# Changes to a minibinder against the aspartate carbamoyltransferase regulatory chain

Target, the regulatory chain of aspartate carbamoyltransferase: MSKKEQHTTLQVPAIEHGTVIDHIPSHATLTVVKILSVLEDLVTIGINLSSHVMGRKGVVKIANRKLSPDEVAKIAIIAPRATLSIIESYEVVKKYTVTPPDVVEGIVRCVNPSCITNHETVRTRFSVAKAEDGGLRLRCAYCERAYDQEEIEIV

Starting binder, 93 residues: QDPDYSMVITIRAERRPGGMVEVIIDINFRNSRNDEEARELLDEVIELPREIARRAFRGRLRVEREELVINSDNGRLKDYILRIYFRFRDRDQ

In silico complex, binder last:
Amino acid sequence: MSKKEQHTTLQVPAIEHGTVIDHIPSHATLTVVKILSVLEDLVTIGINLSSHVMGRKGVVKIANRKLSPDEVAKIAIIAPRATLSIIESYEVVKKYTVTPPDVVEGIVRCVNPSCITNHETVRTRFSVAKAEDGGLRLRCAYCERAYDQEEIEIV
Amino acid sequence: QDPDYSMVITIRAERRPGGMVEVIIDINFRNSRNDEEARELLDEVIELPREIARRAFRGRLRVEREELVINSDNGRLKDYILRIYFRFRDRDQ
């Protein structure tokens, strides 16, 4: 009989209740975990897993927790093609792809050392646009420089 | 085909008497090519509980004890499990 080629990639176990953040670019996975303030939750993180859709991916599963709108906004900047699944009793009860906001305030730091936001107490403000490659392009409202999402810092 | 590495990390915390929080990190690691990226990632993962604690507790927790326990009982070459324990004291009790 036919024999399937065995995968050697580790698998992340299912959770009974909670939130799954899937389709994270592998390099961004730990950044997603860092912004979620999840120390008192059970968190399972898969990094550089096989994905038939995107080659390699990251996944974060957080037991017994729903994400706030602010947390979802940060994830949408870091991983704009990520999906969120709400799990109840081992079943997906809601699933959606994150939507980056058009404007973000106070969550992105401008990396231009000459920007006034790095020298004075001023909330940052960036306009957000989708790039042709599926990533994001952010423009600082103060110094007007534009950045790819990989070039910015989340605070 | 096969990835150069893959990693599954479980983080859990338990509150203990005396204002202590114990964080346990289990790292199941596969590094079939001894990839440099995988090594750099492991260093970042080891620091992760401190980063999360600083954000989540506004510096109220202090690291009081760190232990590294290696369990390599998975039976496969280059597969192994690291277990790391952190203990934090909540300054506010």

The site comprised a target strand running from L42 to L49, a helix bearing L30, V33 and K34, and loops around L10 and L39. The binder's first strand paired with the target strand through backbone hydrogen bonds, while its first helix lay against the target helix.

All structures and binding outcomes here came from computed predictions, not measurements. Each mutant was compared with the baseline, the best design up to that point.

## The first strand and the neighboring helix

Mutant 1 changed Y to M at position 5 and L to R at position 48, and it ranked worse. Binder Y5 had rested against target N48, which methionine only grazed. Helix residue L48 had covered target V33 and K34, whereas arginine lay against target L30. The binder shifted, and its L41 left target L30 and I47. A positive charge may have been unwelcome near the target's K34, though neither change was tested alone.

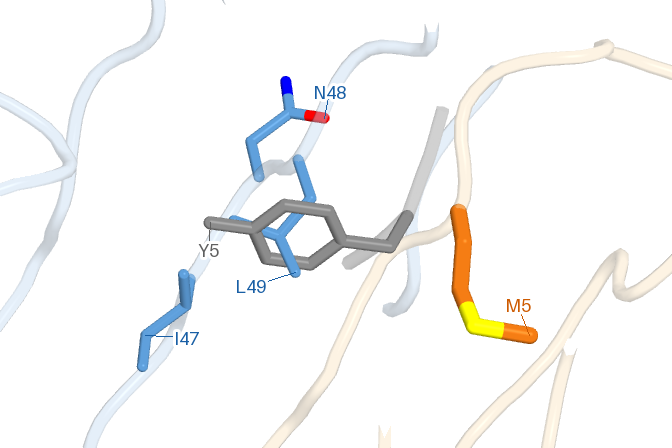
Y to M at position 5 near target I47, N48 and L49, with the old side chain gray, the new one orange and target residues blue. Only one of the repeated predictions is pictured each time, with dashes for its possible hydrogen bonds; the description keeps to bonds found in a majority of the models.

With Q to Y at position 1 and M to F at position 7, mutant 2 was predicted to bind more weakly. The tyrosine just brushed target H27. Binder F7 kept the backbone bond to target I47 and added side-chain contact with it. However, the binder moved, its L41 again lost target L30 and I47, and its R55 came close to the like charge of target K34.

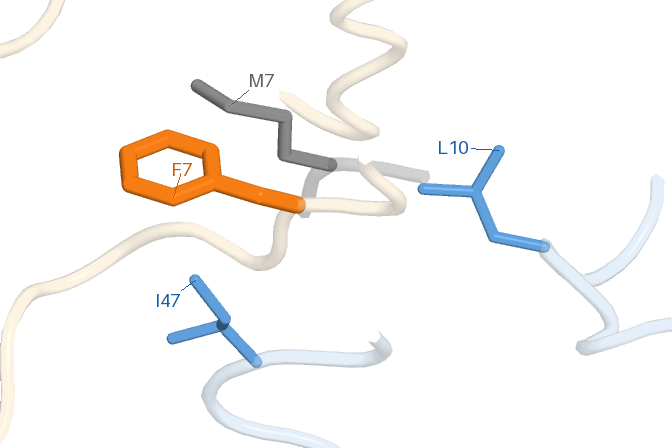
M to F at position 7, with target L10 and I47.

Mutant 3, M to W at position 7 and R to N at position 15, ranked about level. Tryptophan preserved the backbone bond and reached target L49, so a large ring could fit here. The salt bridges from binder R15 to target E40 and from binder E44 to target K34 disappeared. Either they mattered little, or new hydrogen bonds from binder D4 and S6 compensated.

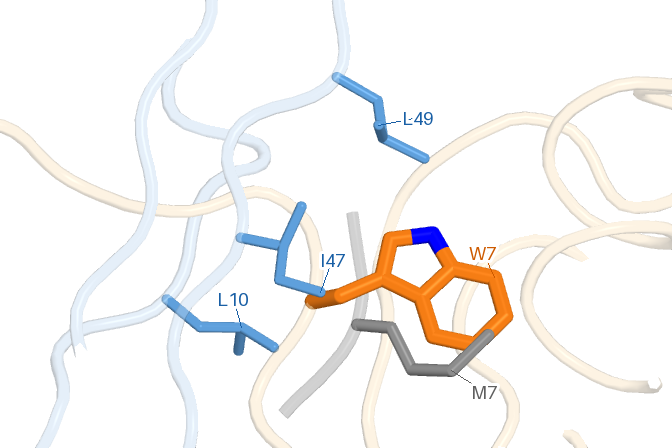
M to W at position 7, with target L10, I47 and L49.

Mutant 4 combined I to F at position 9 with T to L at position 10, and predicted affinity fell. Binder F9 touched target I47 as well as I45, and leucine met target T44, which threonine had only skimmed. Yet binder L41 lost target L30 and I47. The ring may have crowded the hydrophobic space between strand and helix.

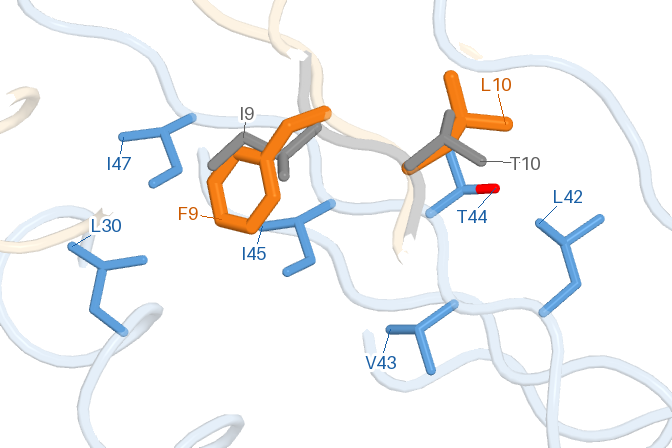
I to F at position 9 and T to L at position 10, with target L30, L42 to I45 and I47.

Mutant 5 carried V to L at position 8, L to E at position 48 and R to M at position 55; it was expected to be a weaker binder. Leucine kept valine's contacts with target L10 and V12. Glutamate, like arginine earlier, abandoned target V33 and K34 for L30, and methionine lost R55's hydrogen bond to the target backbone. The binder slid out of position. Since both charges at position 48 accompanied a decline, that spot probably needed a nonpolar side chain.

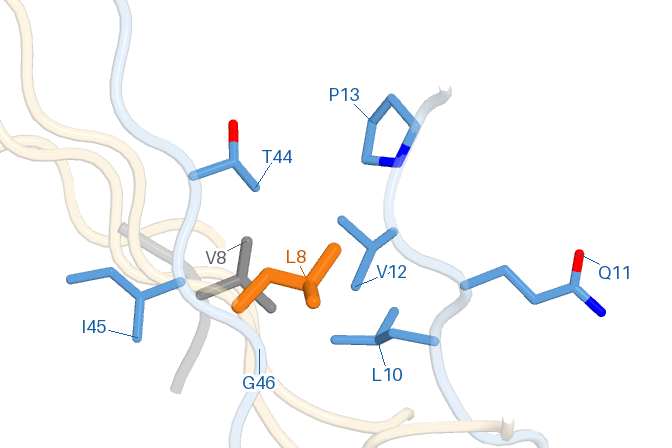
V to L at position 8, with target L10 to P13 and T44 to G46.

Mutant 6, Y to L at position 5 and I to D at position 9, ranked far lower. No reliable complex was predicted, so the new contacts were unknown. Binder I9 had lain against target I45 within the strand pairing. Burying a carboxylate there would be costly, making aspartate the likelier cause.

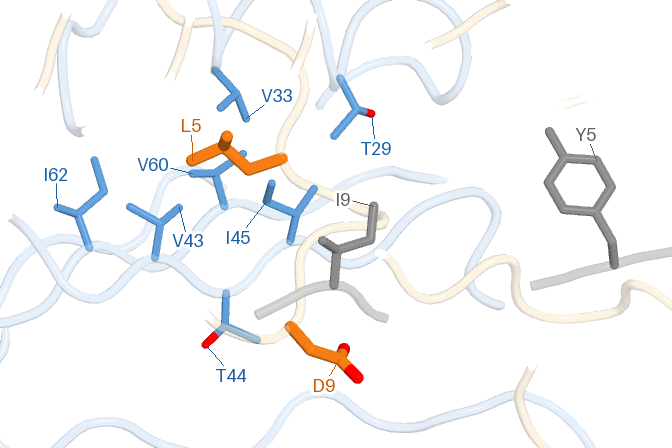
Y to L at position 5 and I to D at position 9, laid onto the baseline's pose, with target residues including V33, V43 and I45.

After I to M at position 9 and L to M at position 41, mutant 7 ranked lower. Binder M9 retained both the backbone bond and the side-chain contact with target I45. M41, however, made no lasting contact where leucine had bridged target L30 and I47. A branched side chain may have filled that gap better than a flexible, unbranched one.

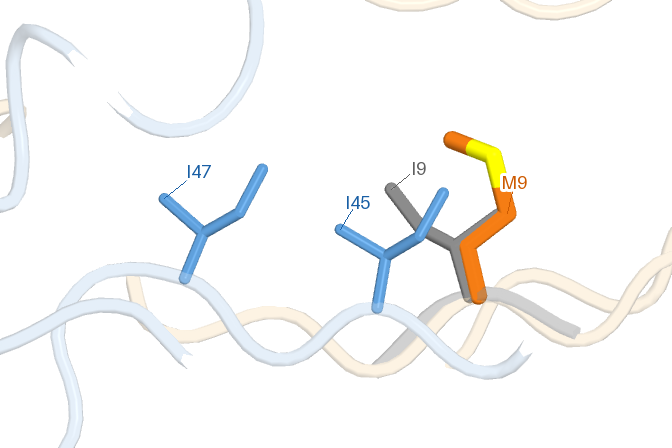
I to M at position 9, with target I45 and I47.

## The loop contacts and the end of the helix

Mutant 8 changed Y to F at position 5, R to M at position 30 and R to N at position 55, leaving predicted affinity about the same. Binder F5 traded target N48 for V12, G46, I47 and V59, and formed a backbone bond with target L10. M30 lay along target T8 to L10 without arginine's hydrogen bond, while N55 lost touch with the target. New nonpolar contacts may have offset the polar losses.

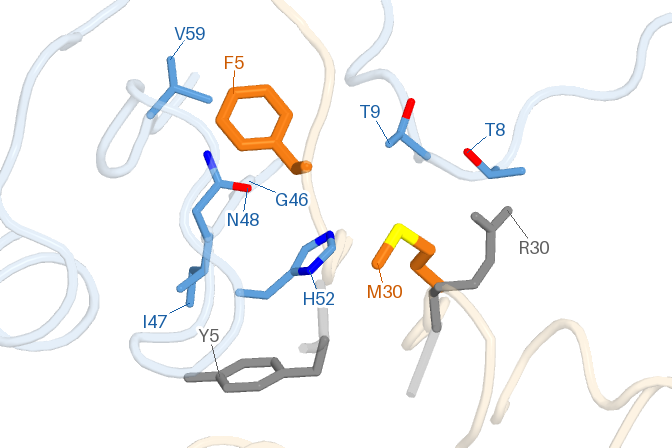
Y to F at position 5 and R to M at position 30, with the old binder laid onto the new pose and target residues including T8, T9, G46, I47 and V59.

Mutant 9 brought I to G at position 11, F to Y at position 29 and F to A at position 57, and its ranking hardly moved. Glycine kept the bond to target V43, which required only backbone atoms. Binder Y29 remained marginal to target L10. Alanine gave up F57's contacts with target L39 and E40, suggesting that the ring had contributed little.

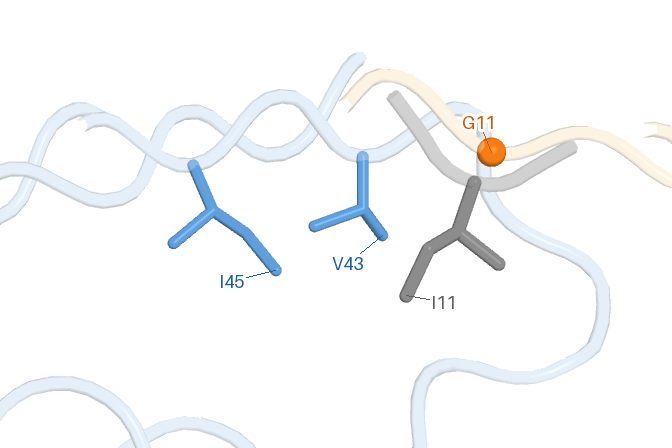
I to G at position 11, with target V43 and I45.

Mutant 10, I to L at position 52 and A to R at position 56, was predicted to bind more tightly. Leucine maintained contact with target L39. Alanine had touched target S37, but the longer arginine reached L39, and binder R55 gained a hydrogen bond to target S37. Arginine's aliphatic stem can cover a leucine while leaving its charge exposed, so the pair may have fitted this loop more closely. Both changes entered the baseline.

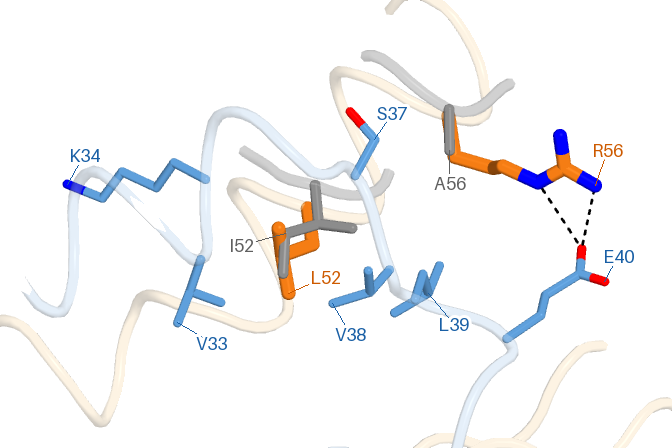
I to L at position 52 and A to R at position 56, with target V33, K34 and S37 to E40.

Mutant 11 had D to L at position 4, E to Q at position 44 and R to K at position 55, and it ranked much like the baseline. Position 4 stayed clear of the target. Glutamine lost the salt bridge to target K34, and lysine lost the hydrogen bonds to target S37 and the K34 backbone. These polar links appeared dispensable here, perhaps because water could replace them.

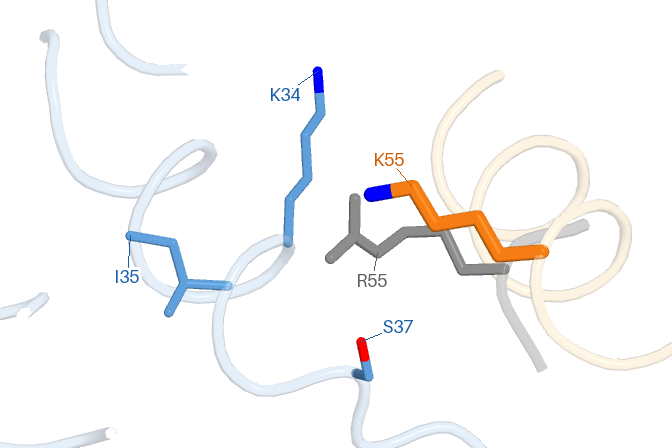
R to K at position 55, with target K34, I35 and S37.

## The binder's sheet and the face of the target helix

With D to N at position 4, R to M at position 12 and N to D at position 28, mutant 12 ranked better. Binder N4 came lightly against target N48. M12 lay on target L42, as arginine had, and D28 stayed against target L10. Methionine plausibly suited a leucine neighbor, but such similar contacts did not clearly explain the gain. All three changes were carried forward.

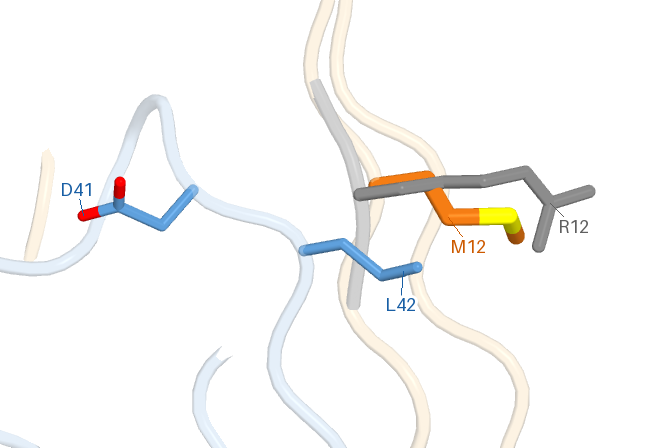
R to M at position 12, with target D41 and L42.

Mutant 13 paired L to F at position 48 with R to Q at position 55 and was expected to be a much weaker binder. Phenylalanine touched target V33 in addition to K34, but binder V45 lost target L30 and binder L52 lost target V33. Glutamine dropped arginine's contact with target K34. The bulky ring may have propped the helices apart.

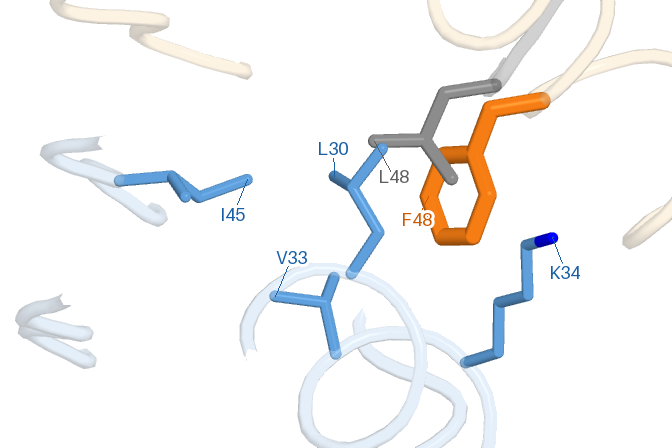
L to F at position 48, with target L30, V33, K34 and I45.

Mutant 14 combined L to F at position 48, A to S at position 53 and I to L at position 81, and it ranked worse. Serine lost alanine's slight contact with target L39, and position 81 stayed away from the target. Binder F48 again met target V33 and K34, while the binder shifted, separating its L52 from target V33 and its I9 from target I47. The repeated loss at L52 supported the idea that phenylalanine was too large.

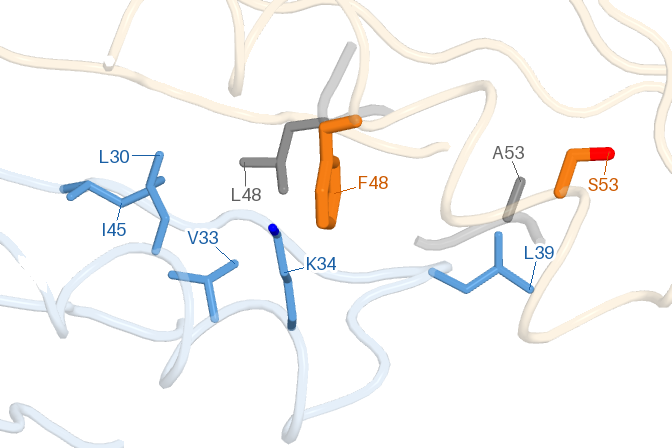
L to F at position 48 and A to S at position 53, with target L30, V33, K34, L39 and I45.

For mutant 15, with P to M at position 3, T to I at position 10 and E to D at position 22, predicted affinity rose. Threonine had only skimmed the target strand, whereas isoleucine settled against target L10 and V12. Methionine lost proline's contact with target R56, which binder N4 took up, and position 22 remained out of contact.

Binder A13 also gained a backbone bond to target D41, extending the pairing, although binder M12 left target L42 and the R15 salt bridge broke. Isoleucine is hydrophobic and favors strands, which made it a plausible but unproven source of the gain. This mutant became the baseline.

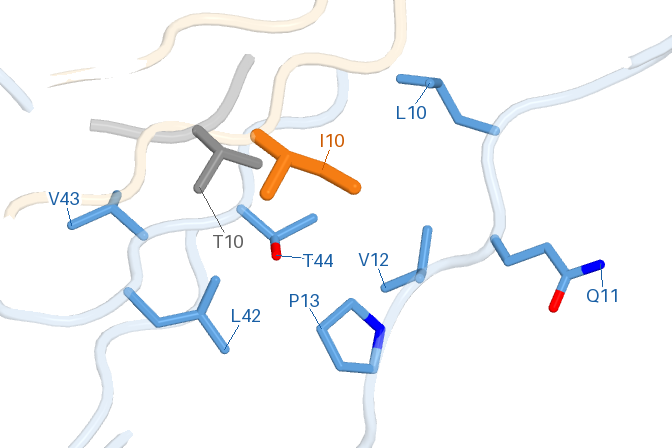
T to I at position 10, with target L10 to P13 and L42 to T44.

Mutant 16, N to D at position 34 and R to Q at position 55, was predicted to bind more weakly. Binder position 34 touched the target in neither form. Glutamine gained a hydrogen bond to target S37, which arginine had only grazed, while binder N4 lost target R56. The contacts offered no clear explanation, particularly as other replacements of binder R55 had been tolerated.

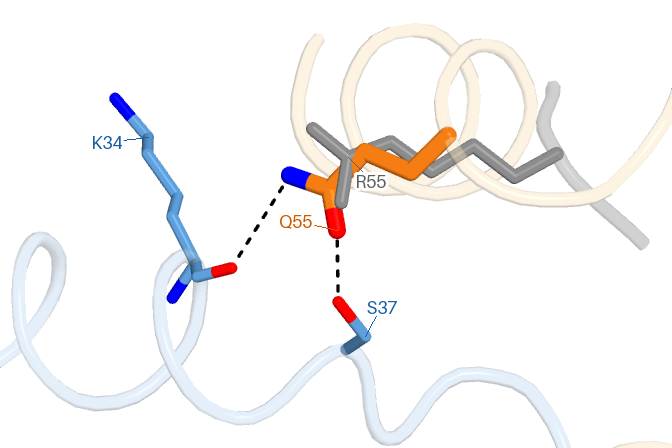
R to Q at position 55, with target K34 and S37.

Mutant 17 changed D to V at position 26, D to F at position 28 and N to Q at position 71, and it ranked lower. Both aspartates had touched target L10, with binder D28 hydrogen-bonding to its backbone. Valine lost contact, phenylalanine kept only a faint one, and position 71 remained off the interface. The bond between binder A13 and target D41 also vanished. The loop's exposed backbone probably needed a polar partner that a ring could not provide.

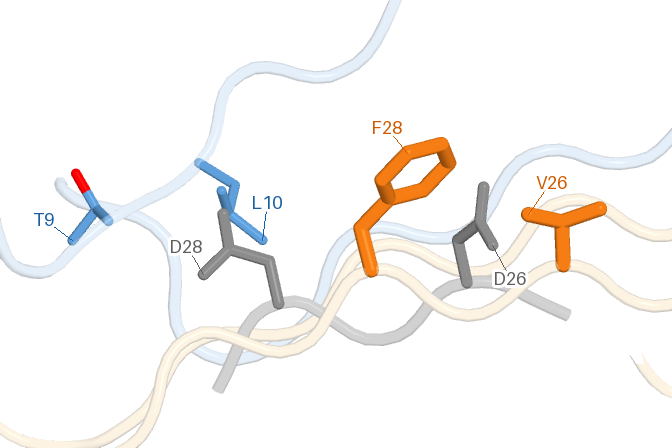
D to F at position 28 and D to V at position 26, with target T9 and L10.

## The whole interface

Mutant 15 was the best design overall. It accumulated the changes from mutants 10, 12 and 15, had a confidently predicted interface and ranked far better than the start.

Final binder: QDMNYSMVIIIMAERRPGGMVDVIIDIDFRNSRNDEEARELLDEVIELPRELARRRFRGRLRVEREELVINSDNGRLKDYILRIYFRFRDRDQ

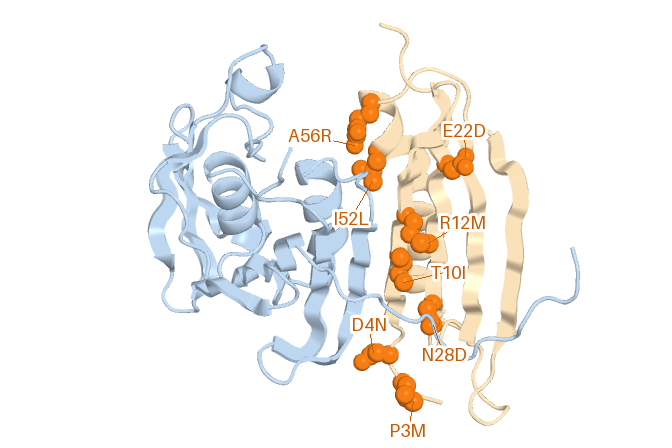
The final complex, with the target pale blue, the binder pale orange and side chains that differ from the start shown as orange spheres.

The predictions favored a binder strand whose positions 7, 9, 11 and 13 paired through the backbone with target I47, I45, V43 and D41. Beside it, they favored branched aliphatic side chains: binder I9 against target I45 and I47, L41 spanning target L30 and I47, V45 against target L30, and L48 against target K34.

At the target's loops, the preferred design placed binder L52 and R56 by the stretch around L39, binder I10 against L10 and V12, and a small polar side chain at position 28 by the L10 backbone. The salt bridges from binder positions 15 and 44 appeared optional.

Because changes came in groups, individual assignments remained inferences. The predictions argued against charge or aromatic bulk at binder positions 9 and 48, and against changes that pulled binder L41 off its hydrophobic patch, even when they added contacts elsewhere.